Designing a minibinder against a PaREP1 protein

How can a small protein grip a surface where charged and oily groups sit side by side? The site on this PaREP1 domain-containing protein from Thermoproteus is helical, with glutamates and arginines interspersed among aromatic and aliphatic side chains. Covering nonpolar surface is generally favourable, but covering a charge strips away water at a cost.

Target sequence: MVCERWERLMQQAERQGNKGKALEFKEKLVECLVYQTRSLVAERRLDEAEALIKQGRDVAKKYGIEELSFHLDLAEREIKAIRERRAKATAQSS

Starting binder, 92 residues: MSYRGLSKEELRRALEEQREETLRALKREAGSEEDYEKVAALVNSAFNIALDLLEEGEYDLVAKFLEINDPKFWLRIERVVREEREEERAAQ

Predicted complex (target, then binder):
């Protein structure tokens, strides 16, 4: 699973009562998911980006991370725009 | 800082200024030109989406974008990119 190590480290820090480390790993988890998602979109690997968005939304819901959801919604908007442009180009060339 | 209630023109200026501030901060702080170029491309892509939202009249979403996509957030992204690349090199 992409970025899974940050989630595991966050959960471990929570179990150990280390709130400072738990917050640090939570931030890295968010940053990792946003970076990887936007990179997949930039590379036009759209099906992989959608799969990661689904994973990231589950993470955002599980831990209550509203800012992660916002970033993923923006990435989804970009994917839909790319696919719409491709659909228009295909229809016009028929 | 609150961007709620700003006009379309004020929000456009805020987006342009924040994008430039972010790119300048990344250029200054990035661990390499390669890392800068990777993250800068993502910054520009995100701000282009925000400009599309502005043209669609989604002013509240643009204001939220400006609050969340601040230069400190993007510097943390660059830090993650750099740390992952450095860990790969040390492991090899």
């Amino acid at each position: 699973m992409v970025c899974e190590r940050w989630e595991r480290l966050m959960q471990q820090a929570e179990r150990q009562g280390n709130k400072g480390k738990a917050l640090e790993f939570k931030e890295k988890l968010v940053e990792c998911l946003v970076y990887q998602t936007r990179s997949l979109v930039a590379e036009r690997r759209l099906d992989e980006a959608e799969a990661l968005i689904k994973q990231g939304r589950d993470v955002a819901k599980k831990y209550g991370i509203e800012e992660l959801s916002f970033h993923l919604d923006l990435a989804e908007r970009e994917i839909k725009a790319i696919r719409e442009r491709r659909a228009k180009a295909t229809a016009q060339s028929s | 800082m609150s961007y709620r209630g700003l006009s379309k023109e004020e929000l456009r200026r805020a987006l342009e200024e924040q994008r430039e501030e972010t790119l300048r901060a990344l250029k200054r702080e990035a661990g390499s030109e390669e890392d800068y170029e990777k993250v800068a491309a993502l910054v520009n892509s995100a701000f282009n989406i925000a400009l599309d939202l502005l043209e669609e009249g989604e002013y509240d979403l643009v204001a939220k974008f400006l609050e969340i996509n601040d230069p400190k957030f993007w510097l943390r992204i660059e830090r993650v990119v750099r740390e992952e690349r450095e860990e790969e090199r040390a492991a090899q």

All structures and binding effects here come from computation, and none from measurement. Each step makes replacements in the binder and is compared with the working design, the best so far.

Step 1. What follows from A to L at position 46, W to Y at 74 and V to F at 81? A46 and W74 graze the target's R38, while V81 rests on its Y35. Prediction: the variant scores far below the starting design. No reliable bound arrangement emerges, so contacts cannot tell us which replacement is responsible.

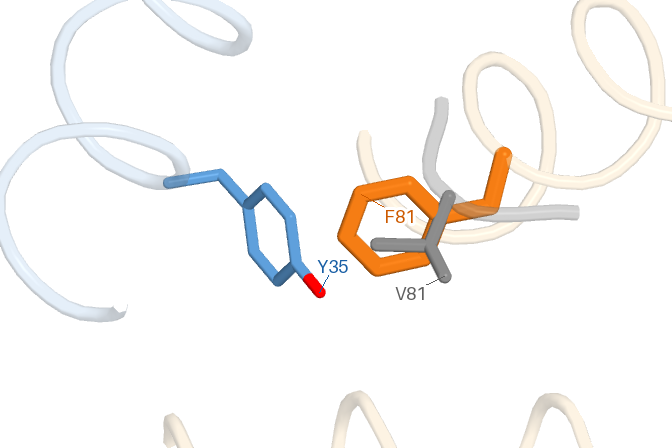
V to F at position 81 beside the target's Y35, with the old side chain gray, the new one orange and target residues blue. Here and below, any dashes link polar atoms that lie close in one sampled model; a bond that most other predictions lack is treated as absent in the text.

Step 2. How about S to Y at position 45 and R to H at 76? S45 hydrogen-bonds to the target's E78, and R76 forms a salt bridge with its E31. Prediction: this underperforms badly in silico. Y45 reaches the target's V41, A42, R44 and E78, and H76 hydrogen-bonds to E31, but contacts with its R38 and F70 are lost elsewhere. The tyrosine may be shifting the binder.

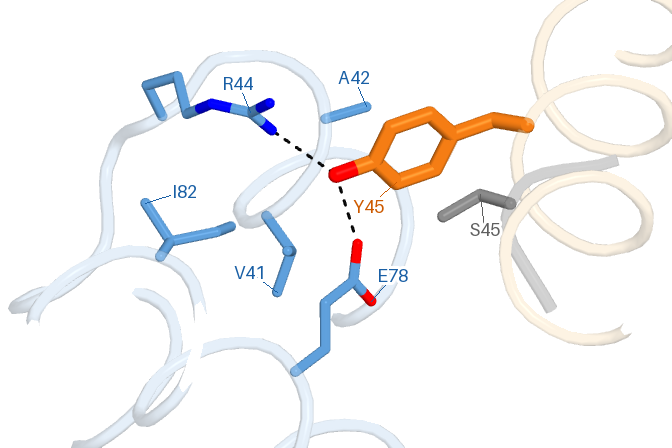
S to Y at position 45, with the target's V41, A42, R44, E78 and I82.

Step 3. What do L to I at position 53 and K to R at 64 do? The old residues lie against the target's R77 and F70, respectively. Prediction: the pair scores above the starting design and becomes the working design. Both positions keep their partners, so the contacts leave the gain unexplained.

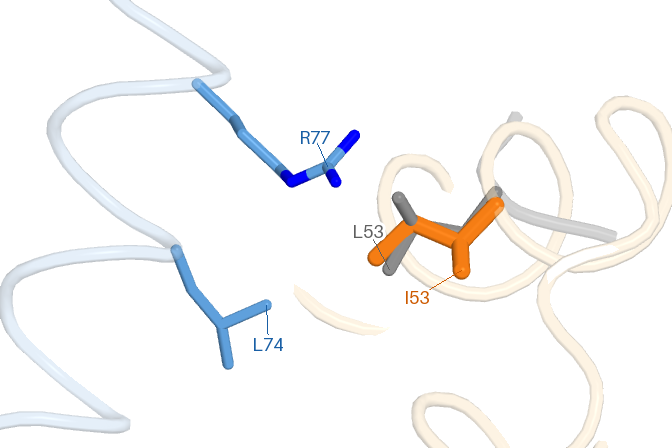
L to I at position 53, near the target's L74 and R77.

Step 4. Where do S to N at position 45, R to L at 76 and E to D at 83 lead? S45 hydrogen-bonds to the target's E78, while R76 and E83 pair with its E31 and K28. Prediction: the variant scores level with the working design, which stays. N45 keeps the hydrogen bond and L76 still touches E31. Both salt bridges go, suggesting that neither is essential.

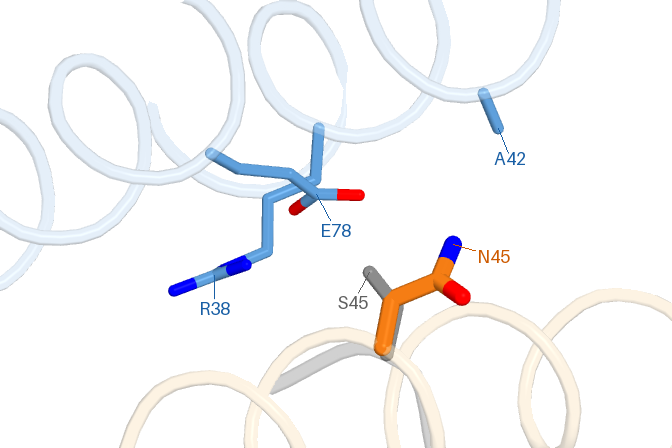
S to N at position 45, among the target's R38, A42 and E78.

Step 5. What comes of S to G at position 45, I to L at 68 and V to A at 81? S45 bonds to the target's E78, I68 touches its E67, F70 and H71, and V81 meets its Y35. Prediction: this outperforms the working design in silico, and all three replacements carry forward. G45 gives up the hydrogen bond, L68 keeps E67 and F70, and A81 keeps Y35. The binder's E84 gains contacts with the target's R5 and C32. Smaller side chains may let the helices settle closer, though no single replacement can be credited.

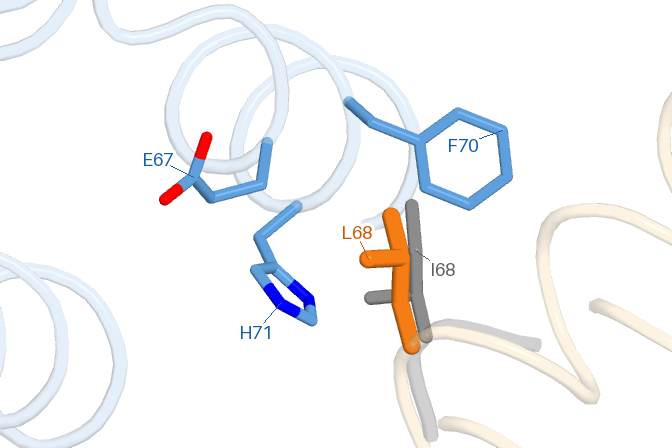
I to L at position 68, facing the target's E67, F70 and H71.

Step 6. What happens with R to K at position 4, I to V at 49 and E to R at 88? Only I49 has steady partners, the target's R77 and E78. Prediction: performance in silico is essentially unchanged, and the working design stands. V49 retains both contacts, apparently covering enough of those side chains, while K4 and R88 remain unengaged.

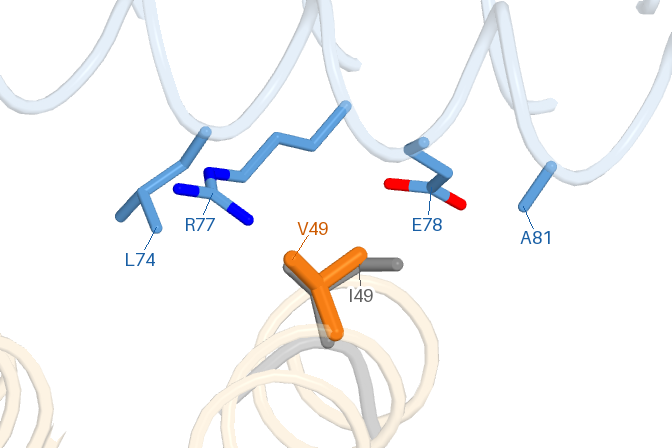
I to V at position 49, with the target's L74, R77, E78 and A81.

Step 7. And E to D at position 56, R to K at 76 and I to S at 77? E56 and R76 pair with the target's R77 and E31, and I77 spans its E31, V34 and Y35. Prediction: it scores about the same and is set aside. Both salt bridges vanish, and S77 touches only Y35. A new hydrogen bond from the binder's N69 to the target's R38 may partly compensate.

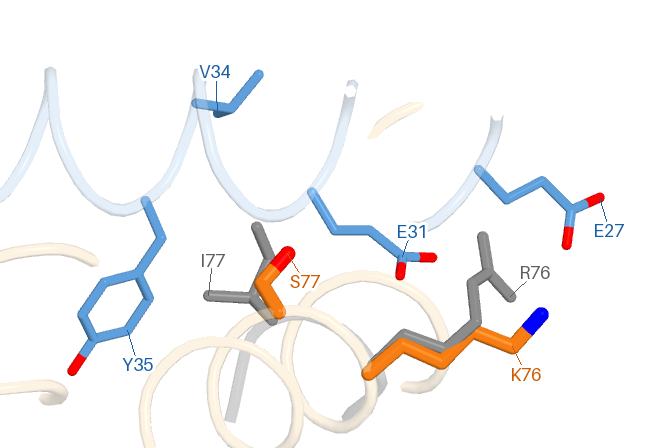
I to S at position 77 and R to K at 76, near the target's E27, E31, V34 and Y35.

Step 8. How does the design respond to L to E at position 61, R to A at 64 and L to G at 68? L61 skims the target's F70 and R77. R64 and L68 both cover F70, with R64 now also paired with the target's E66 and L68 touching its E67. Prediction: the variant scores below the working design. E61 gains a salt bridge to R77, but A64 and G68 leave F70 largely uncovered, which probably costs more.

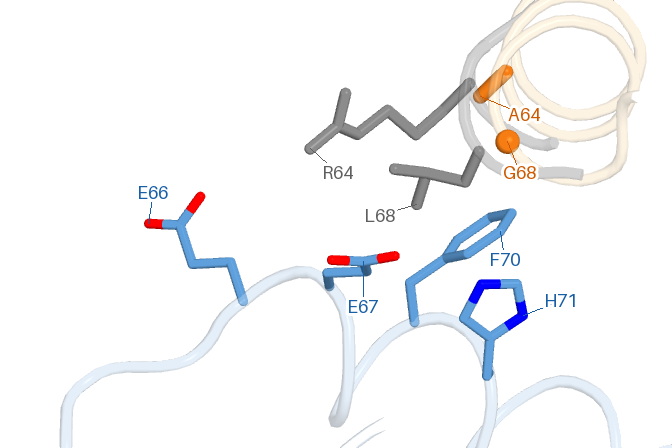
L to G at position 68 and R to A at 64, opposite the target's E66, E67, F70 and H71.

Step 9. What about R to K at position 76 and E to I at 84? R76 pairs with the target's E31. E84, on helix 4, pairs with its R5, hydrogen-bonds to W6 and Q36, and leans on C32 and Y35. Prediction: the two designs score alike, so nothing is adopted. K76 finds the target's E27, while I84 keeps only Y35. The polar network seems dispensable, perhaps because it barely repays the water it displaces.

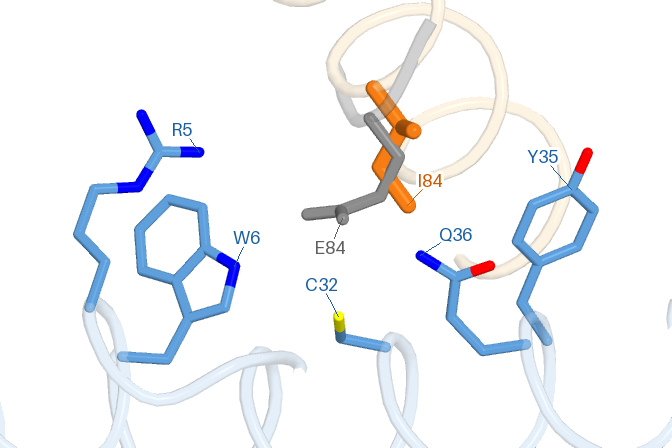
E to I at position 84, with the target's R5, W6, C32, Y35 and Q36.

Step 10. What results from R to E at position 76 and E to Y at 83? R76 pairs with the target's E31, and E83 pairs with its K28 while touching W6. Prediction: this ties in silico, leaving the working design in place. E76 sits near the like-charged E31 but bridges to K28, plausibly offsetting the repulsion. Y83 rests on the target's R5 and W6, hydrogen-bonding to R5.

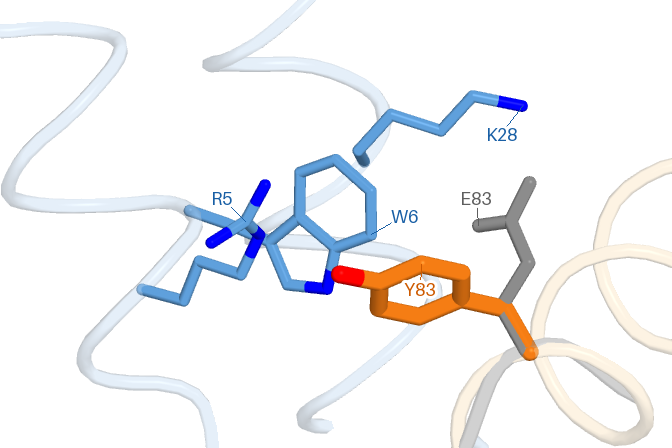
E to Y at position 83, alongside the target's R5, W6 and K28.

Step 11. How do I to H at position 77 and E to W at 84 fare? I77 covers the target's E31, V34 and Y35, and E84 has the network just described. Prediction: they score far below the working design. H77 loses E31, and W84 touches only Q36. Since serine and isoleucine also shed contacts at these positions without harm, poorly fitting rings are a likelier cause than lost contacts.

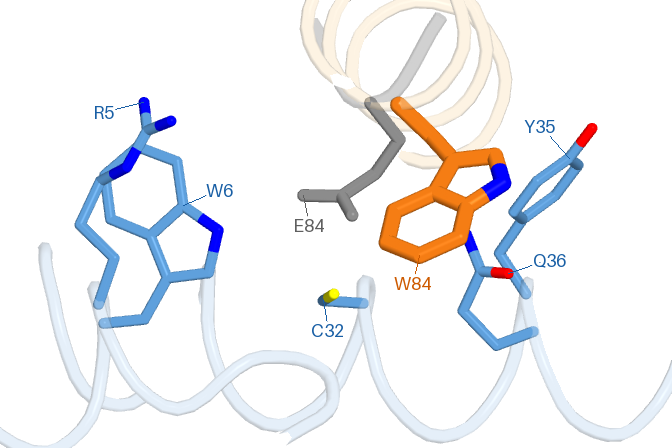
E to W at position 84, amid the target's R5, W6, C32, Y35 and Q36.

Step 12. What is the effect of A to W at position 46 and F to L at 65? A46 brushes the target's R38 and E78, while F65 sits against its F70 and L74. Prediction: the variant underperforms by a wide margin in silico. W46 presses on R38 and L74, and L65 keeps its partners. Crowding at 46, as is possible in step 1, or thinner packing at 65 could be responsible.

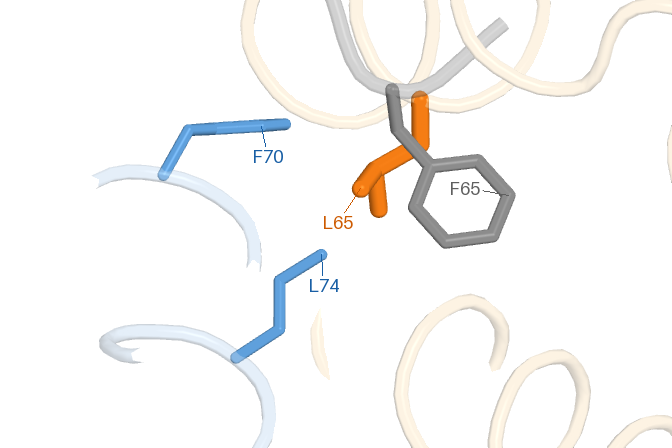
F to L at position 65, against the target's F70 and L74.

Step 13. What do L to N at position 42 and G to H at 45 bring? L42 lies on the target's Y35 and R38, and G45 hardly reaches its R38 and E78. Prediction: the pair scores below the working design. N42 hydrogen-bonds to the target's S39 but leaves Y35, and H45 contacts its A42 and E78. Lost nonpolar cover may hurt, as may another ring at 45.

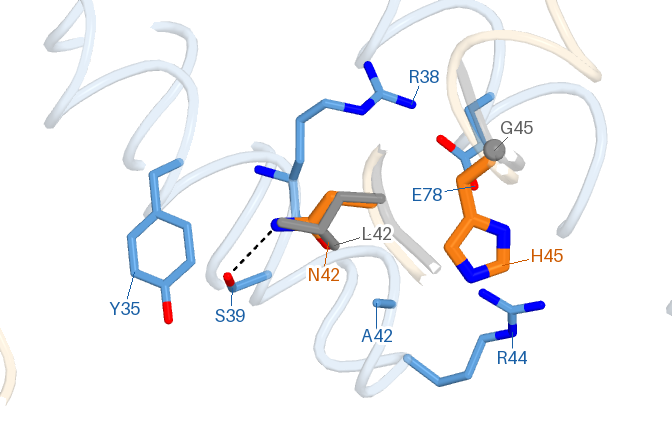
L to N at position 42 and G to H at 45, with the target's Y35, R38, S39, A42, R44 and E78.

Step 14. What of L to K at position 61, R to E at 64 and R to K at 76? L61 skims the target's F70 and R77, R64 meets its E66 and F70, and R76 pairs with its E31. Prediction: it scores on a par with the working design, which remains. The E66 and E31 salt bridges disappear, and K61 approaches the like-charged R77. Yet K61 and E64 both touch F70, suggesting that covering this ring matters more than charge.

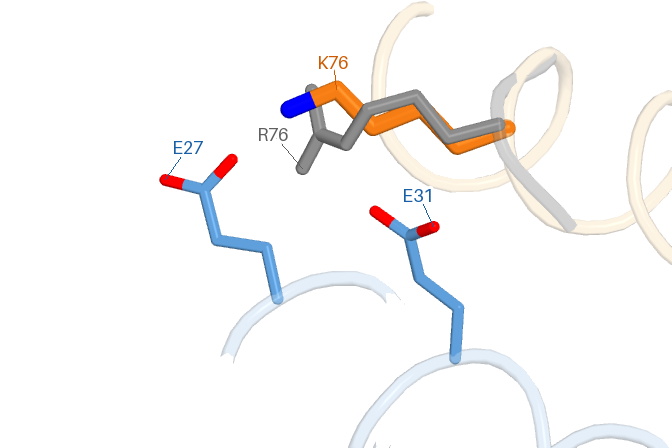
R to K at position 76, near the target's E27 and E31.

Step 15. What happens when F to L at position 65 accompanies E to Q at 88? F65 contacts the target's F70 and L74, and E88 has no lasting partner. Prediction: this underperforms severely in silico. L65 keeps both neighbours, and Q88 stays unengaged. Because position 88 tolerated arginine in step 6, suspicion falls on losing the phenylalanine, whose ring probably fills this patch better than leucine.

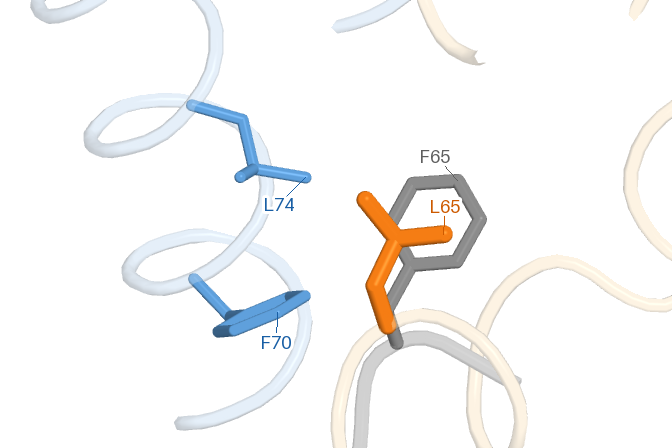
F to L at position 65, with the target's F70 and L74.

Step 16. Where do L to I at position 68 and F to Y at 73 take us? L68 touches the target's E67 and F70, and F73 rests on its H71. Prediction: the variant scores below the working design. I68 trades E67 for H71, and Y73 adds a hydrogen bond to H71. Burying the hydroxyl may be costly, or reversing part of step 5 may hurt.

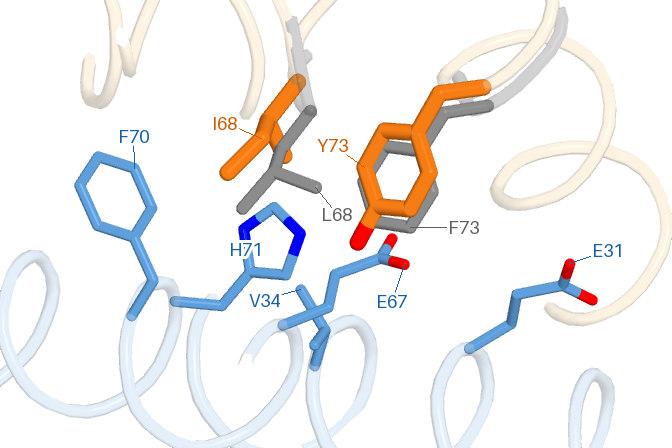
L to I at position 68 and F to Y at 73, with the target's E31, V34, E67, F70 and H71.

Step 17. How do R to D at position 64 and L to K at 68 compare? Both old residues cover the target's F70, with R64 also meeting its E66 and L68 its E67. Prediction: there is no clear difference in silico, and the working design is kept. D64 and K68 lose the glutamates but stay on F70, which the binder's L61 now also covers. Charged side chains seem acceptable here if they still shield the ring.

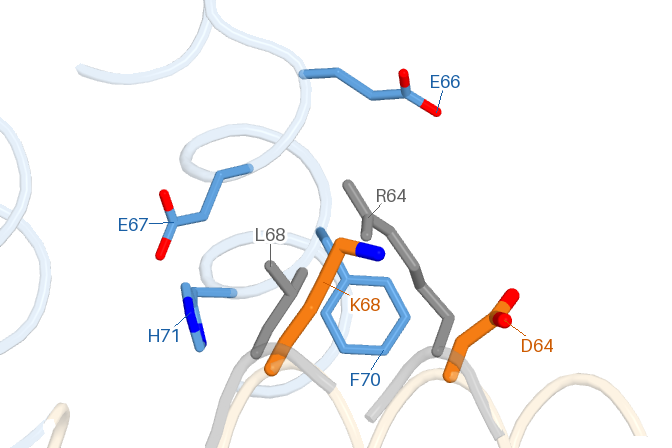
L to K at position 68 and R to D at 64, facing the target's E66, E67, F70 and H71.

The best design overall combines the replacements from steps 3 and 5. It scores far above the start and has a confidently modelled interface.

Final sequence: MSYRGLSKEELRRALEEQREETLRALKREAGSEEDYEKVAALVNGAFNIALDILEEGEYDLVARFLELNDPKFWLRIERVAREEREEERAAQ

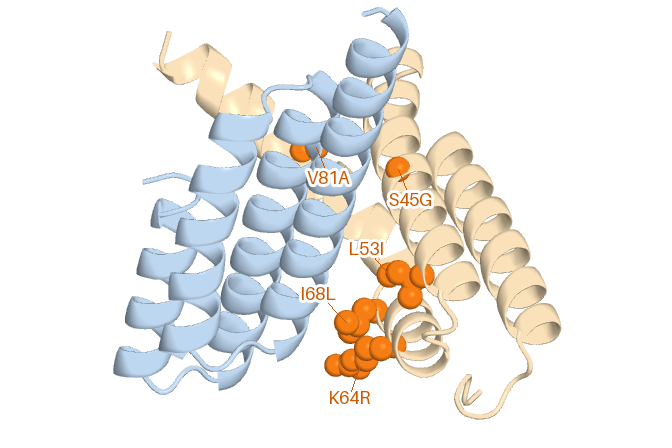
The final complex, with the target pale blue, the binder pale orange and side chains that differ from the start as orange spheres.

What, then, does this target want? The predictions favour close packing around its F70, L74 and Y35. The binder's F65 has the strongest case for being kept, with positions 64 and 68 supplying side chains long enough to help cover F70. L42 and A81 meet Y35, F73 meets the target's H71, and aliphatic residues at 49 and 53 lie along its R77.

The predictions also favour small residues at binder positions 45, 46 and 81, although these were always changed alongside others. Rings introduced there, or at 77 and 84, appear only in poorer designs and look best avoided, as does stripping both 64 and 68. The salt bridges from binder positions 56, 64, 76, 83 and 84 are each expendable in some variant, so shape appears to matter more for predicted binding than any single charge pair.